Changes to a nanobody against the iron-only hydrogenase system regulator

The target is the bacterial iron-only hydrogenase system regulator.

Target sequence: MSQDNHYILGIHVDDRIKRASDVQQLLTDYGCNIKTRIGLHEVTGNFCAGFGLILLEMIGDADKIGELAKKLDAIEGVSIQQMVFEHP

Starting nanobody, numbered sequentially along the chain: QVQLVESGGGVVQPGRSLRLSCAASGSVSNIRDMGWYRQAPGKQRELVASIRTASGSTNYADSVKGRFTISRDNSKNTMYLQMNSLKPEDTAVYYCYALVLLEKTPYFELEANYWGQGTQVTVSS

In silico complex, binder last:
């Protein structure tokens, strides 16, 4: 009997345009582990215009989800937060 | 809404070639990426190749570089995977995928993956 936790990864990118291809490549590599993704746009008038926030609804092997999180966090200007909801 | 239909799978001898096709229909103008994953018996589904719709940039798994080529015919909304020099370890169910933009506003973008039903590729002597 398998019991899957619900994982959500939050990705903050300091320079969304500059980092877009690096982040996108990792999301493509782990596409089987991503059910849904949402990009939130930041509205600024000054130097904050380049950053972005991405939310990923994750599925599949927790080890693979952890691999993605580590690889994303290793990118300069990218920060990761994770939420895990356990099934009762 | 996007529907994906794979074709071109089959049984071939090692060293031979196959060409897989993935025809997309529906809201195809919203496709951002397309590509192929494969799943061998007892293994997890893995990325084989991908192509970005806007730039045409491609990416390949190390195990297929130099042997497989992904391409897209924009006029037919069809993606192809040319598989040359096939090996027994390429045996798997091959799935077409598309990353589709579902909603875009000034505040957010929502994207989701769509999958085909898969086509079997078997490489055996």
């Amino acid at each position: 009997m398998s019991q899957d936790n619900h994982y959500i990864l939050g990705i903050h990118v300091d320079d969304r345009i500059k980092r877009a291809s690096d982040v996108q490549q990792l999301l493509t590599d782990y596409g089987c582990n991503i059910k849904t993704r949402i990009g939130l746009h930041e509205v600024t008038g000054n130097f904050c215009a380049g950053f972005g926030l991405i939310l990923l609804e994750m599925i599949g092997d927790a080890d693979k989800i952890g691999e993605l999180a580590k690889k994303l966090d290793a990118i300069e200007g990218v920060s990761i937060q994770q939420m895990v909801f356990e099934h009762p | 809404q996007v529907q994906l239909v794979e074709s071109g799978g089959g049984v071939v001898q090692p060293g031979r070639s196959l060409r897989l096709s993935c025809a997309a229909s529906g809201s195809v103008s919203n496709i951002r990426d397309m590509g192929w994953y494969r799943q061998a018996p007892g293994k997890q589904r893995e990325l084989v190749a991908s192509i970005r719709t806007a730039s045409g940039s491609t990416n390949y798994a190390d195990s297929v570089k130099g042997r497989f080529t992904i391409s897209r015919d924009n006029s037919k909304n069809t993606m192809y995977l040319q598989m040359n020099s096939l090996k027994p370890e390429d045996t798997a169910v091959y799935y077409c995928y598309a990353l589709v933009l579902l909603e875009k506003t000034p505040y957010f973008e929502l994207e989701a993956n769509y999958w085909g039903q898969g086509t079997q590729v078997t490489v055996s002597s």

All structures and effects on binding described here are computed predictions rather than measurements.

1. Q: True or false: L110Q + A112W, both in CDR3, would cost the binder some of its predicted binding. A: True, binding is expected to weaken. In the parent sequence, meaning the best design so far, Leu110 rests against target Thr36 and Ile38, while Ala112 grazes target Lys35. The candidate cannot be placed reliably on the target. Losing a hydrophobic side chain or adding a bulky one could each be responsible, and neither change is kept.

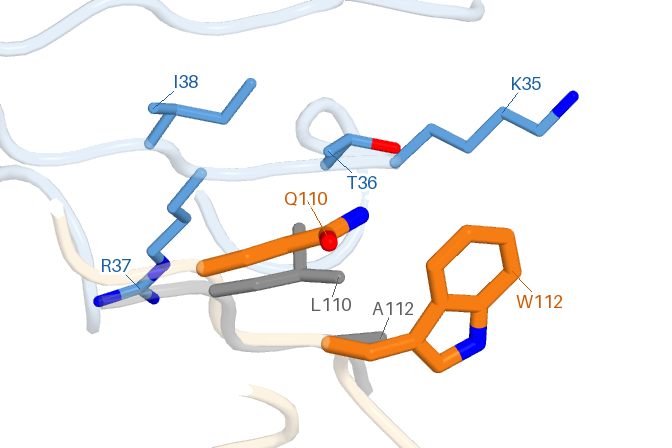
L110Q + A112W, with old side chains in gray, new ones in orange, and target Lys35, Thr36, Arg37 and Ile38 in blue. Throughout, dashed lines are the polar contacts of just the one model drawn; the description keeps to bonds found in a majority of the models.

2. Q: Is this binder improved by D33L + S55G, in CDR1 and CDR2? A: It appears not; predicted binding is about the same. Binder Asp33 only brushes target Gln24 and Thr28, and Ser55 has no consistent contact, so there may be little to lose. The candidate's position is too uncertain to show what the replacements do, and the parent sequence stays.

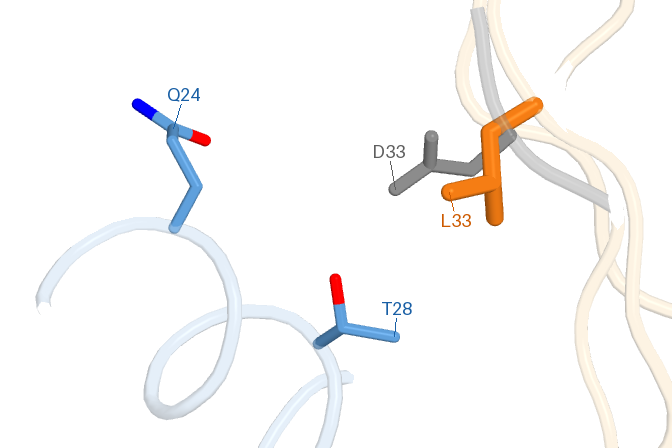
D33L beside target Gln24 and Thr28.

3. Q: Would swapping the parent sequence for the Y107L candidate improve the binder? A: No, it is a predicted setback. Tyr107 in CDR3 makes a backbone-to-backbone hydrogen bond with target His41. Leucine could in principle make the same bond, and without a dependable model of the new complex, the contacts leave the loss unexplained.

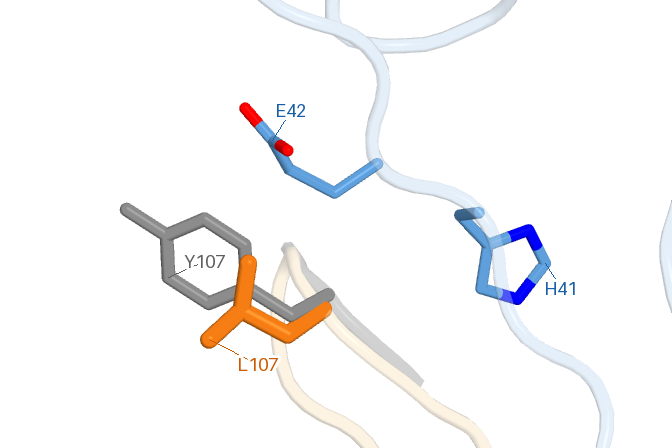
Y107L beside target His41 and Glu42.

4. Q: Does N59Q, in CDR2, reduce predicted binding to the target? A: No, it increases it. Binder Asn59 lies against target Gln25 and hydrogen-bonds to Asp29. Gln59 preserves both contacts, adds a hydrogen bond to the Gln25 backbone and reaches target Thr28. Glutamine carries the same amide on a side chain one carbon longer, which probably lets it engage more of this target helix. N59Q joins the parent sequence.

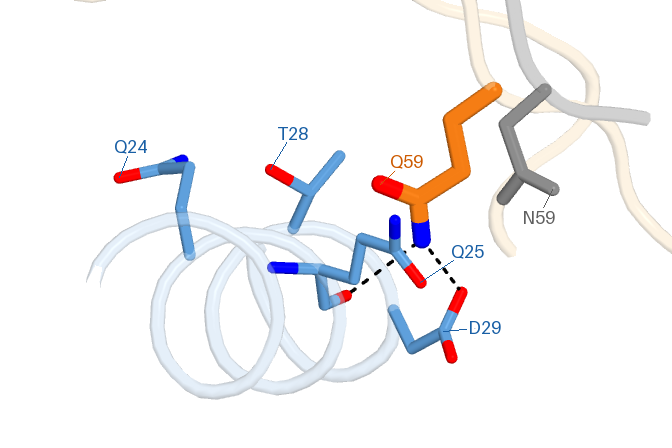
N59Q with target Gln24, Gln25, Thr28 and Asp29.

5. Q: True or false: D33E, in CDR1, would cost the binder some of its binding. A: False; it is predicted to gain binding. Where binder Asp33 only skims target Gln24 and Thr28, Glu33 hydrogen-bonds to both and settles against Thr28. The charge is unchanged, so the likely benefit is reach: the longer side chain brings its carboxylate within range of the target's amide and hydroxyl groups. D33E is carried forward alongside N59Q.

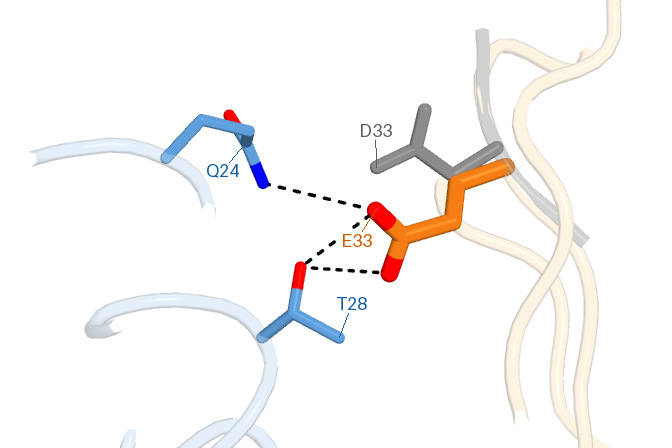
D33E with target Gln24 and Thr28.

6. Q: Is this binder improved by F108W, in CDR3? A: It appears not; computed binding hardly moves. Binder Phe108 makes only glancing contact with target Ile38, Gly39, Leu40 and His41. The larger tryptophan ring does lean on Leu40, but that extra hydrophobic contact seems to add little, and the parent sequence keeps phenylalanine.

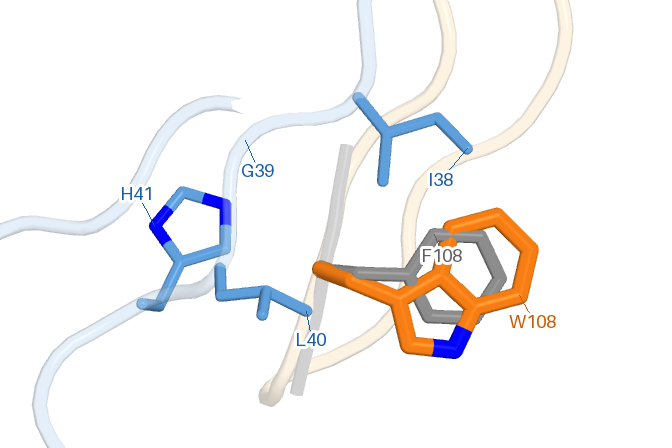
F108W alongside target Ile38, Gly39, Leu40 and His41.

7. Q: Would replacing the parent sequence with the E33L + Q59S candidate give a better binder? A: No, the prediction is a large setback. Binder Leu33 cannot form glutamate's hydrogen bonds to target Gln24 and Thr28, and scarcely reaches Thr28. Binder Ser59 hydrogen-bonds to target Gln25 but gives up Thr28 and Asp29. A new bond from binder Asn113 to the backbone of target Ile34 apparently cannot offset this combined loss along the helix.

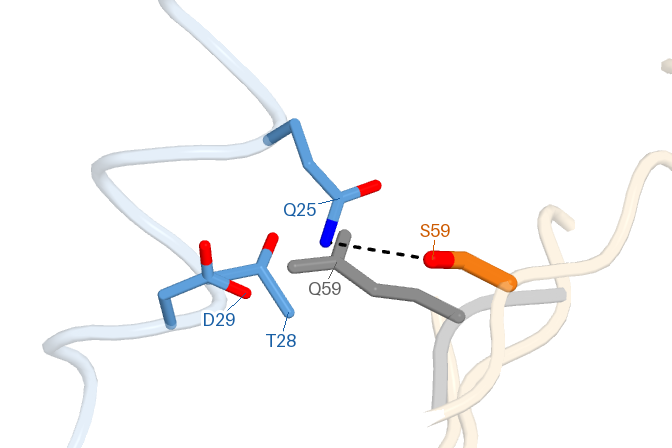
Q59S with target Gln25, Thr28 and Asp29.

8. Q: Does R52A + L99I reduce binding to the target? A: Yes, it sharply reduces predicted binding. Arg52 in CDR2 sits against target Gln24, and Leu99 in CDR3 against target Arg37. Alanine removes most of the first side chain, while isoleucine moves the branch of the second closer to the backbone. Either could spoil the fit, but the candidate has no trustworthy placement and the two effects cannot be separated.

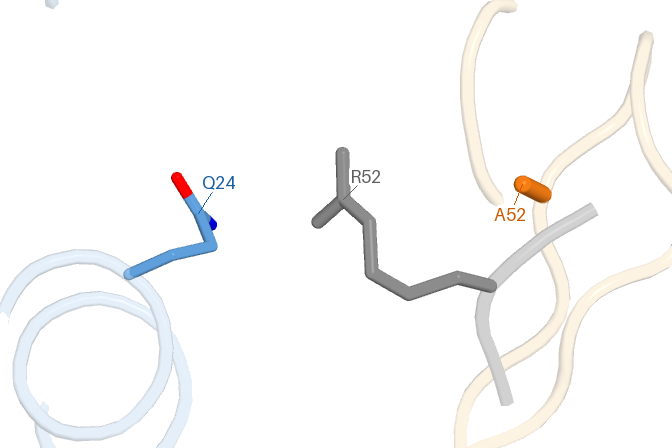
R52A next to target Gln24.

9. Q: True or false: S50Q, in CDR2, would weaken the binder's hold on the target. A: True, much of the predicted binding is lost. Binder Ser50 lightly touches target Thr28, whereas Gln50 presses against it. Binder Glu33 and Gln59 both stop packing there, and Gln59 trades its bond to the backbone of target Gln25 for another bond to that residue. The larger side chain seems to crowd out its neighbors, and a new contact between binder Leu110 and target Thr36 does not compensate.

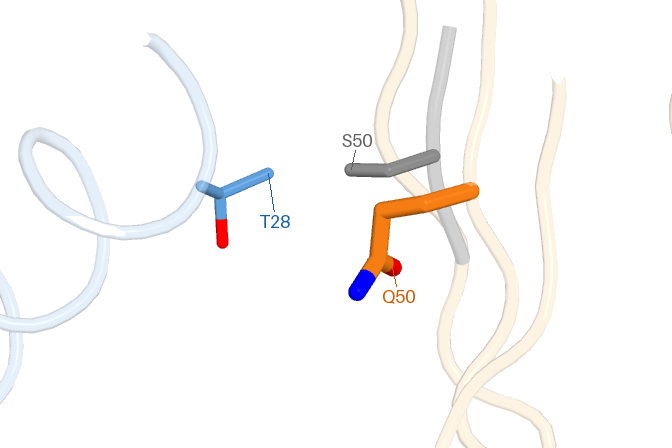
S50Q next to target Thr28.

10. Q: Is this binder improved by E109K, in CDR3? A: It appears not; modelled binding worsens greatly. Lys109 retains the backbone hydrogen bond with target Gly39 but loses glutamate's packing against target His41 and Phe51. The change also turns a negative charge positive, which this spot may tolerate poorly, although the contacts show no specific repulsion.

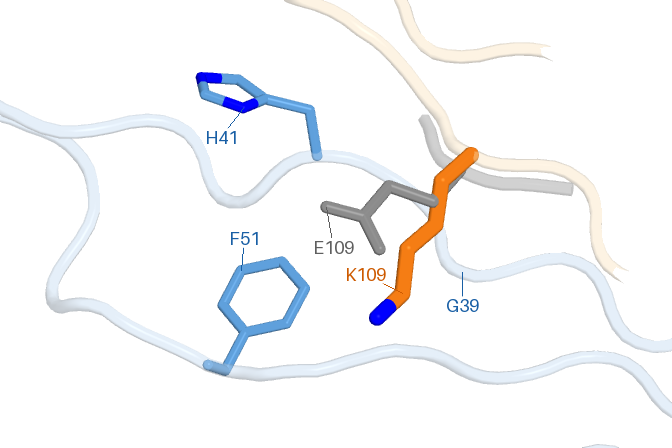
E109K with target Gly39, His41 and Phe51.

11. Q: Would trading the parent sequence for the F108Y candidate improve binding? A: No, it is predicted to be a lateral move. Like tryptophan, tyrosine at this CDR3 position replaces phenylalanine's faint contacts with firmer packing against target Leu40. All three aromatic residues fare alike, suggesting that this contact matters little, and Phe108 stays.

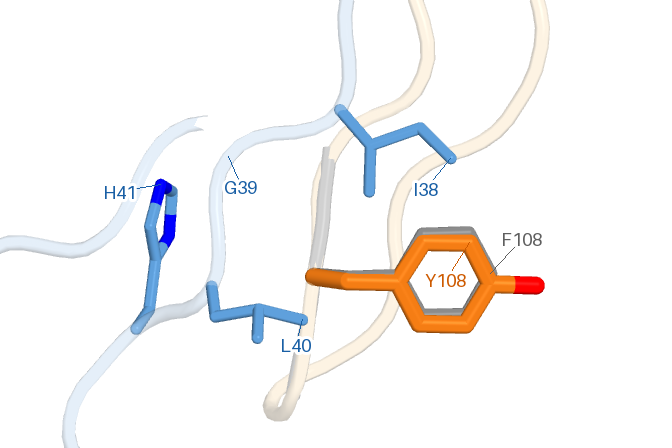
F108Y alongside target Ile38, Gly39, Leu40 and His41.

12. Q: Does Y107F reduce binding to the target? A: No, predicted binding holds. Binder Phe107 keeps the backbone hydrogen bond with target His41, while losing the contact that Tyr107 makes with target Val43 in the current parent sequence. Both the hydroxyl group and that contact therefore look dispensable. With nothing gained, the change is not adopted.

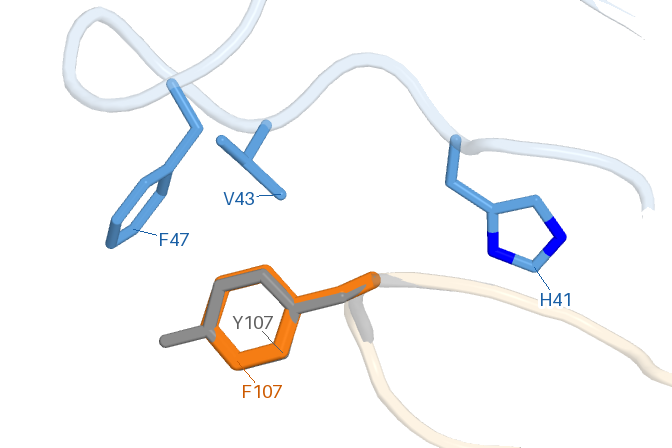
Y107F with target His41, Val43 and Phe47.

13. Q: True or false: Q59E would cost the binder some of its binding. A: True, computed binding falls. Glutamate is about the size of glutamine, but its charged side chain cannot donate hydrogen bonds. Binder Gln59's contacts with target Gln25, Thr28 and Asp29 give way to a negative charge close to Asp29, which probably repels it. Elsewhere, binder Glu33 loses its bond to target Gln24, while framework Tyr37 gains one to the backbone of target Cys32.

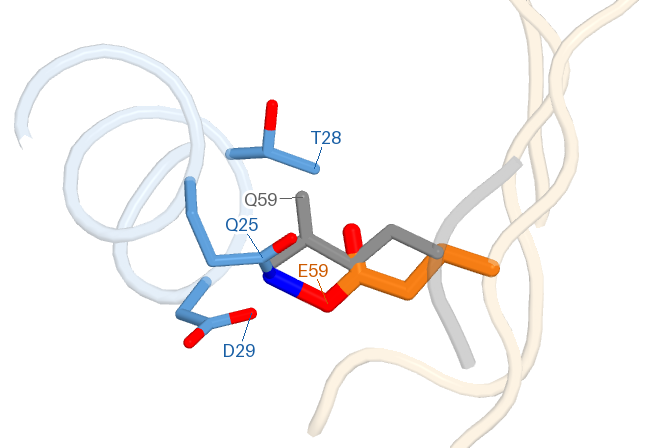
Q59E with target Gln25, Thr28 and Asp29.

14. Q: Is this binder improved by Q59S alone? A: It appears not; predicted binding worsens. Serine hydrogen-bonds to target Gln25 but seems too short to reach Thr28 and Asp29 as glutamine does. Again binder Glu33 loses its bond to target Gln24, and binder Tyr37 gains one to the target Cys32 backbone. The drop is smaller than with E33L + Q59S, which suggests that E33L does harm of its own in that pair.

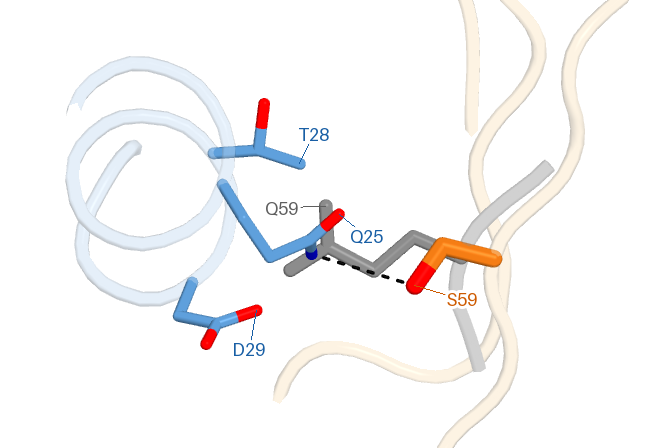
Q59S beside target Gln25, Thr28 and Asp29.

15. Q: Would swapping the parent sequence for the E109S candidate improve the binder? A: No, the two are expected to bind about equally, so Glu109 stays. Binder Ser109 keeps the backbone pairing with target Gly39, loses the packing against target His41 and Phe51, and gains a hydrogen bond from its backbone to His41. Neither the negative charge nor that packing seems essential. Lysine's poor showing may instead reflect its positive charge, its length or its lack of a compensating bond.

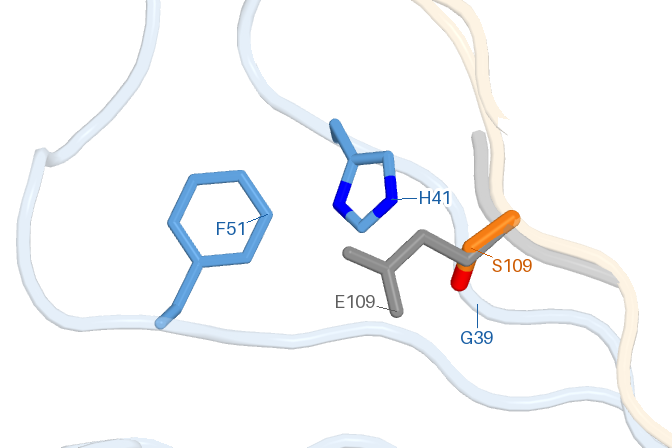
E109S with target Gly39, His41 and Phe51.

16. Q: Does E33I + Q59N reduce predicted binding? A: Yes, by a wide margin. Isoleucine cannot reproduce the hydrogen bonds from binder Glu33 to target Gln24 and Thr28. Asparagine restores the shorter amide at binder position 59, where glutamine spans target Gln25, Thr28 and Asp29. A poorer fit to the helix is a plausible cause, but the candidate's structure is too uncertain to confirm it.

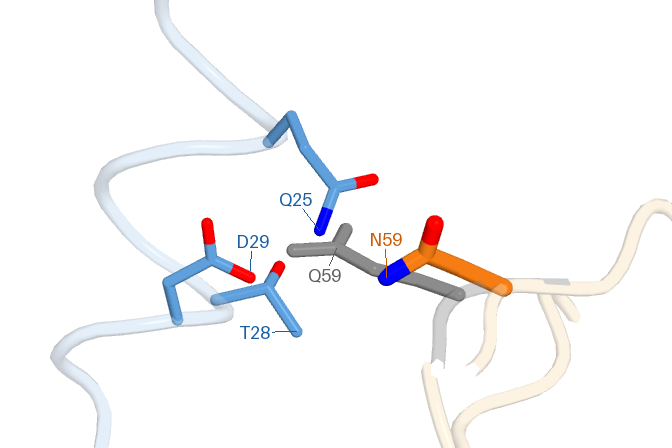
Q59N with target Gln25, Thr28 and Asp29.

17. Q: True or false: Y107R + N113A, both in CDR3, would cost the binder some of its binding. A: False; it gains predicted binding. Arg107 keeps the backbone bond with target His41 but loses tyrosine's contact with Val43. Asn113's bond to the backbone of target Gly31 gives way to a backbone-to-backbone bond between Ala113 and target Lys35. Binder Tyr97 also gains a hydrogen bond to target Arg37, while binder Tyr37 loses its bond to Gly31 and its contact with Cys32. Longer pairing with the target strand may explain the gain, though neither change is tested alone. Both enter the parent sequence.

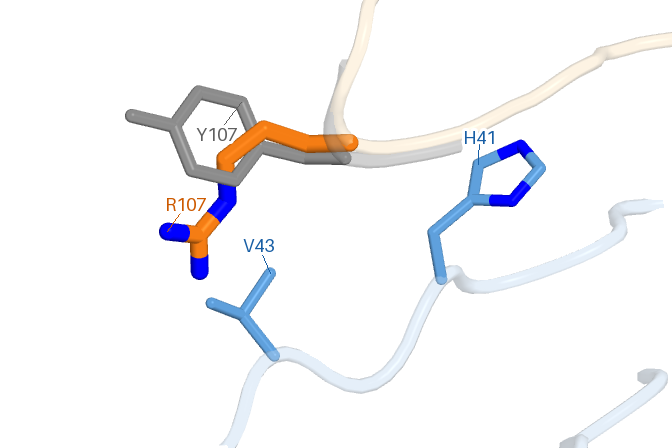
Y107R with target His41 and Val43.

18. Q: Is this binder improved by L99P + A112K, both in CDR3? A: It appears not; predicted binding is far weaker. Pro99 loses leucine's contact with target Arg37, and the bond from binder Tyr97 to that arginine disappears too. Lys112 lies against target Thr36, where alanine only grazes Lys35 and Thr36, and binder Phe108 gains packing against target Ile38. Proline may distort the backbone, or lysine may be unwelcome near the target's positive charges; this candidate cannot distinguish the two.

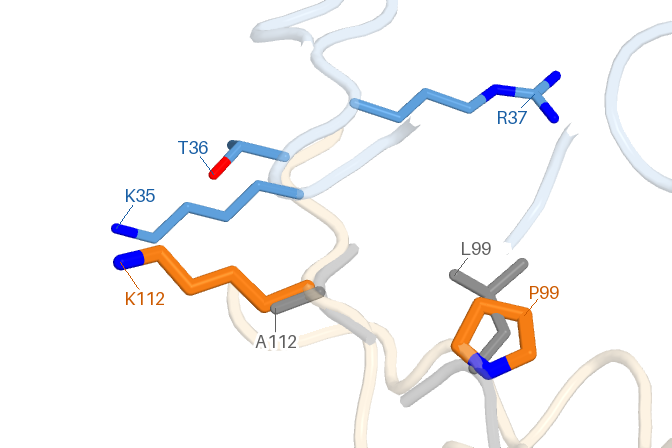
L99P + A112K with target Lys35, Thr36 and Arg37.

The best design overall carries D33E + N59Q + Y107R + N113A. It is predicted to bind far better than the starting nanobody, with moderate confidence in the modelled interface.

Final sequence: QVQLVESGGGVVQPGRSLRLSCAASGSVSNIREMGWYRQAPGKQRELVASIRTASGSTQYADSVKGRFTISRDNSKNTMYLQMNSLKPEDTAVYYCYALVLLEKTPRFELEAAYWGQGTQVTVSS

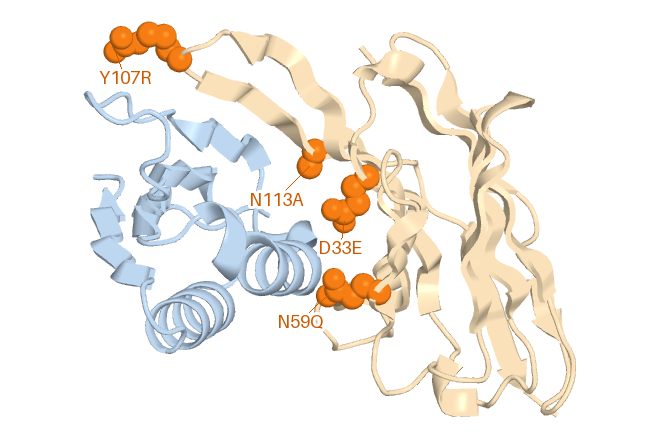
The whole final complex, with the target in pale blue, the binder in pale orange and side chains that differ from the start as orange spheres.

Against the target helix bearing Gln24, Gln25, Thr28 and Asp29, the predictions favor polar side chains long enough to form hydrogen bonds: glutamate at binder position 33 and glutamine at 59. A small residue at binder position 50 appears to leave them room. Binder Tyr37, Leu47 and Arg52 also contact this helix, while framework Arg45 and Trp115 meet target Cys32, and binder Gln44 meets target Asp61 and Lys64. None of these supporting positions is tested individually.

Along the target strand, the predictions favor backbone pairing, with binder residues 107, 109, 111 and 113 bonded to target His41, Gly39, Arg37 and Lys35, respectively. Side chains here have some freedom: binder position 107 accepts tyrosine or phenylalanine, or arginine together with Ala113; 108 accepts any of the aromatic residues tried; and 109 accepts glutamate or serine. The best design also keeps binder Tyr97 and Leu99 against target Arg37, and binder Leu110 against target Ile38.

The predictions disfavor glutamine at binder position 50, a short or acidic side chain at 59, leucine at 107 and lysine at 109. On the evidence of paired changes only, they also argue against hydrophobic replacements for Glu33, and against R52A + L99I, L110Q + A112W and L99P + A112K.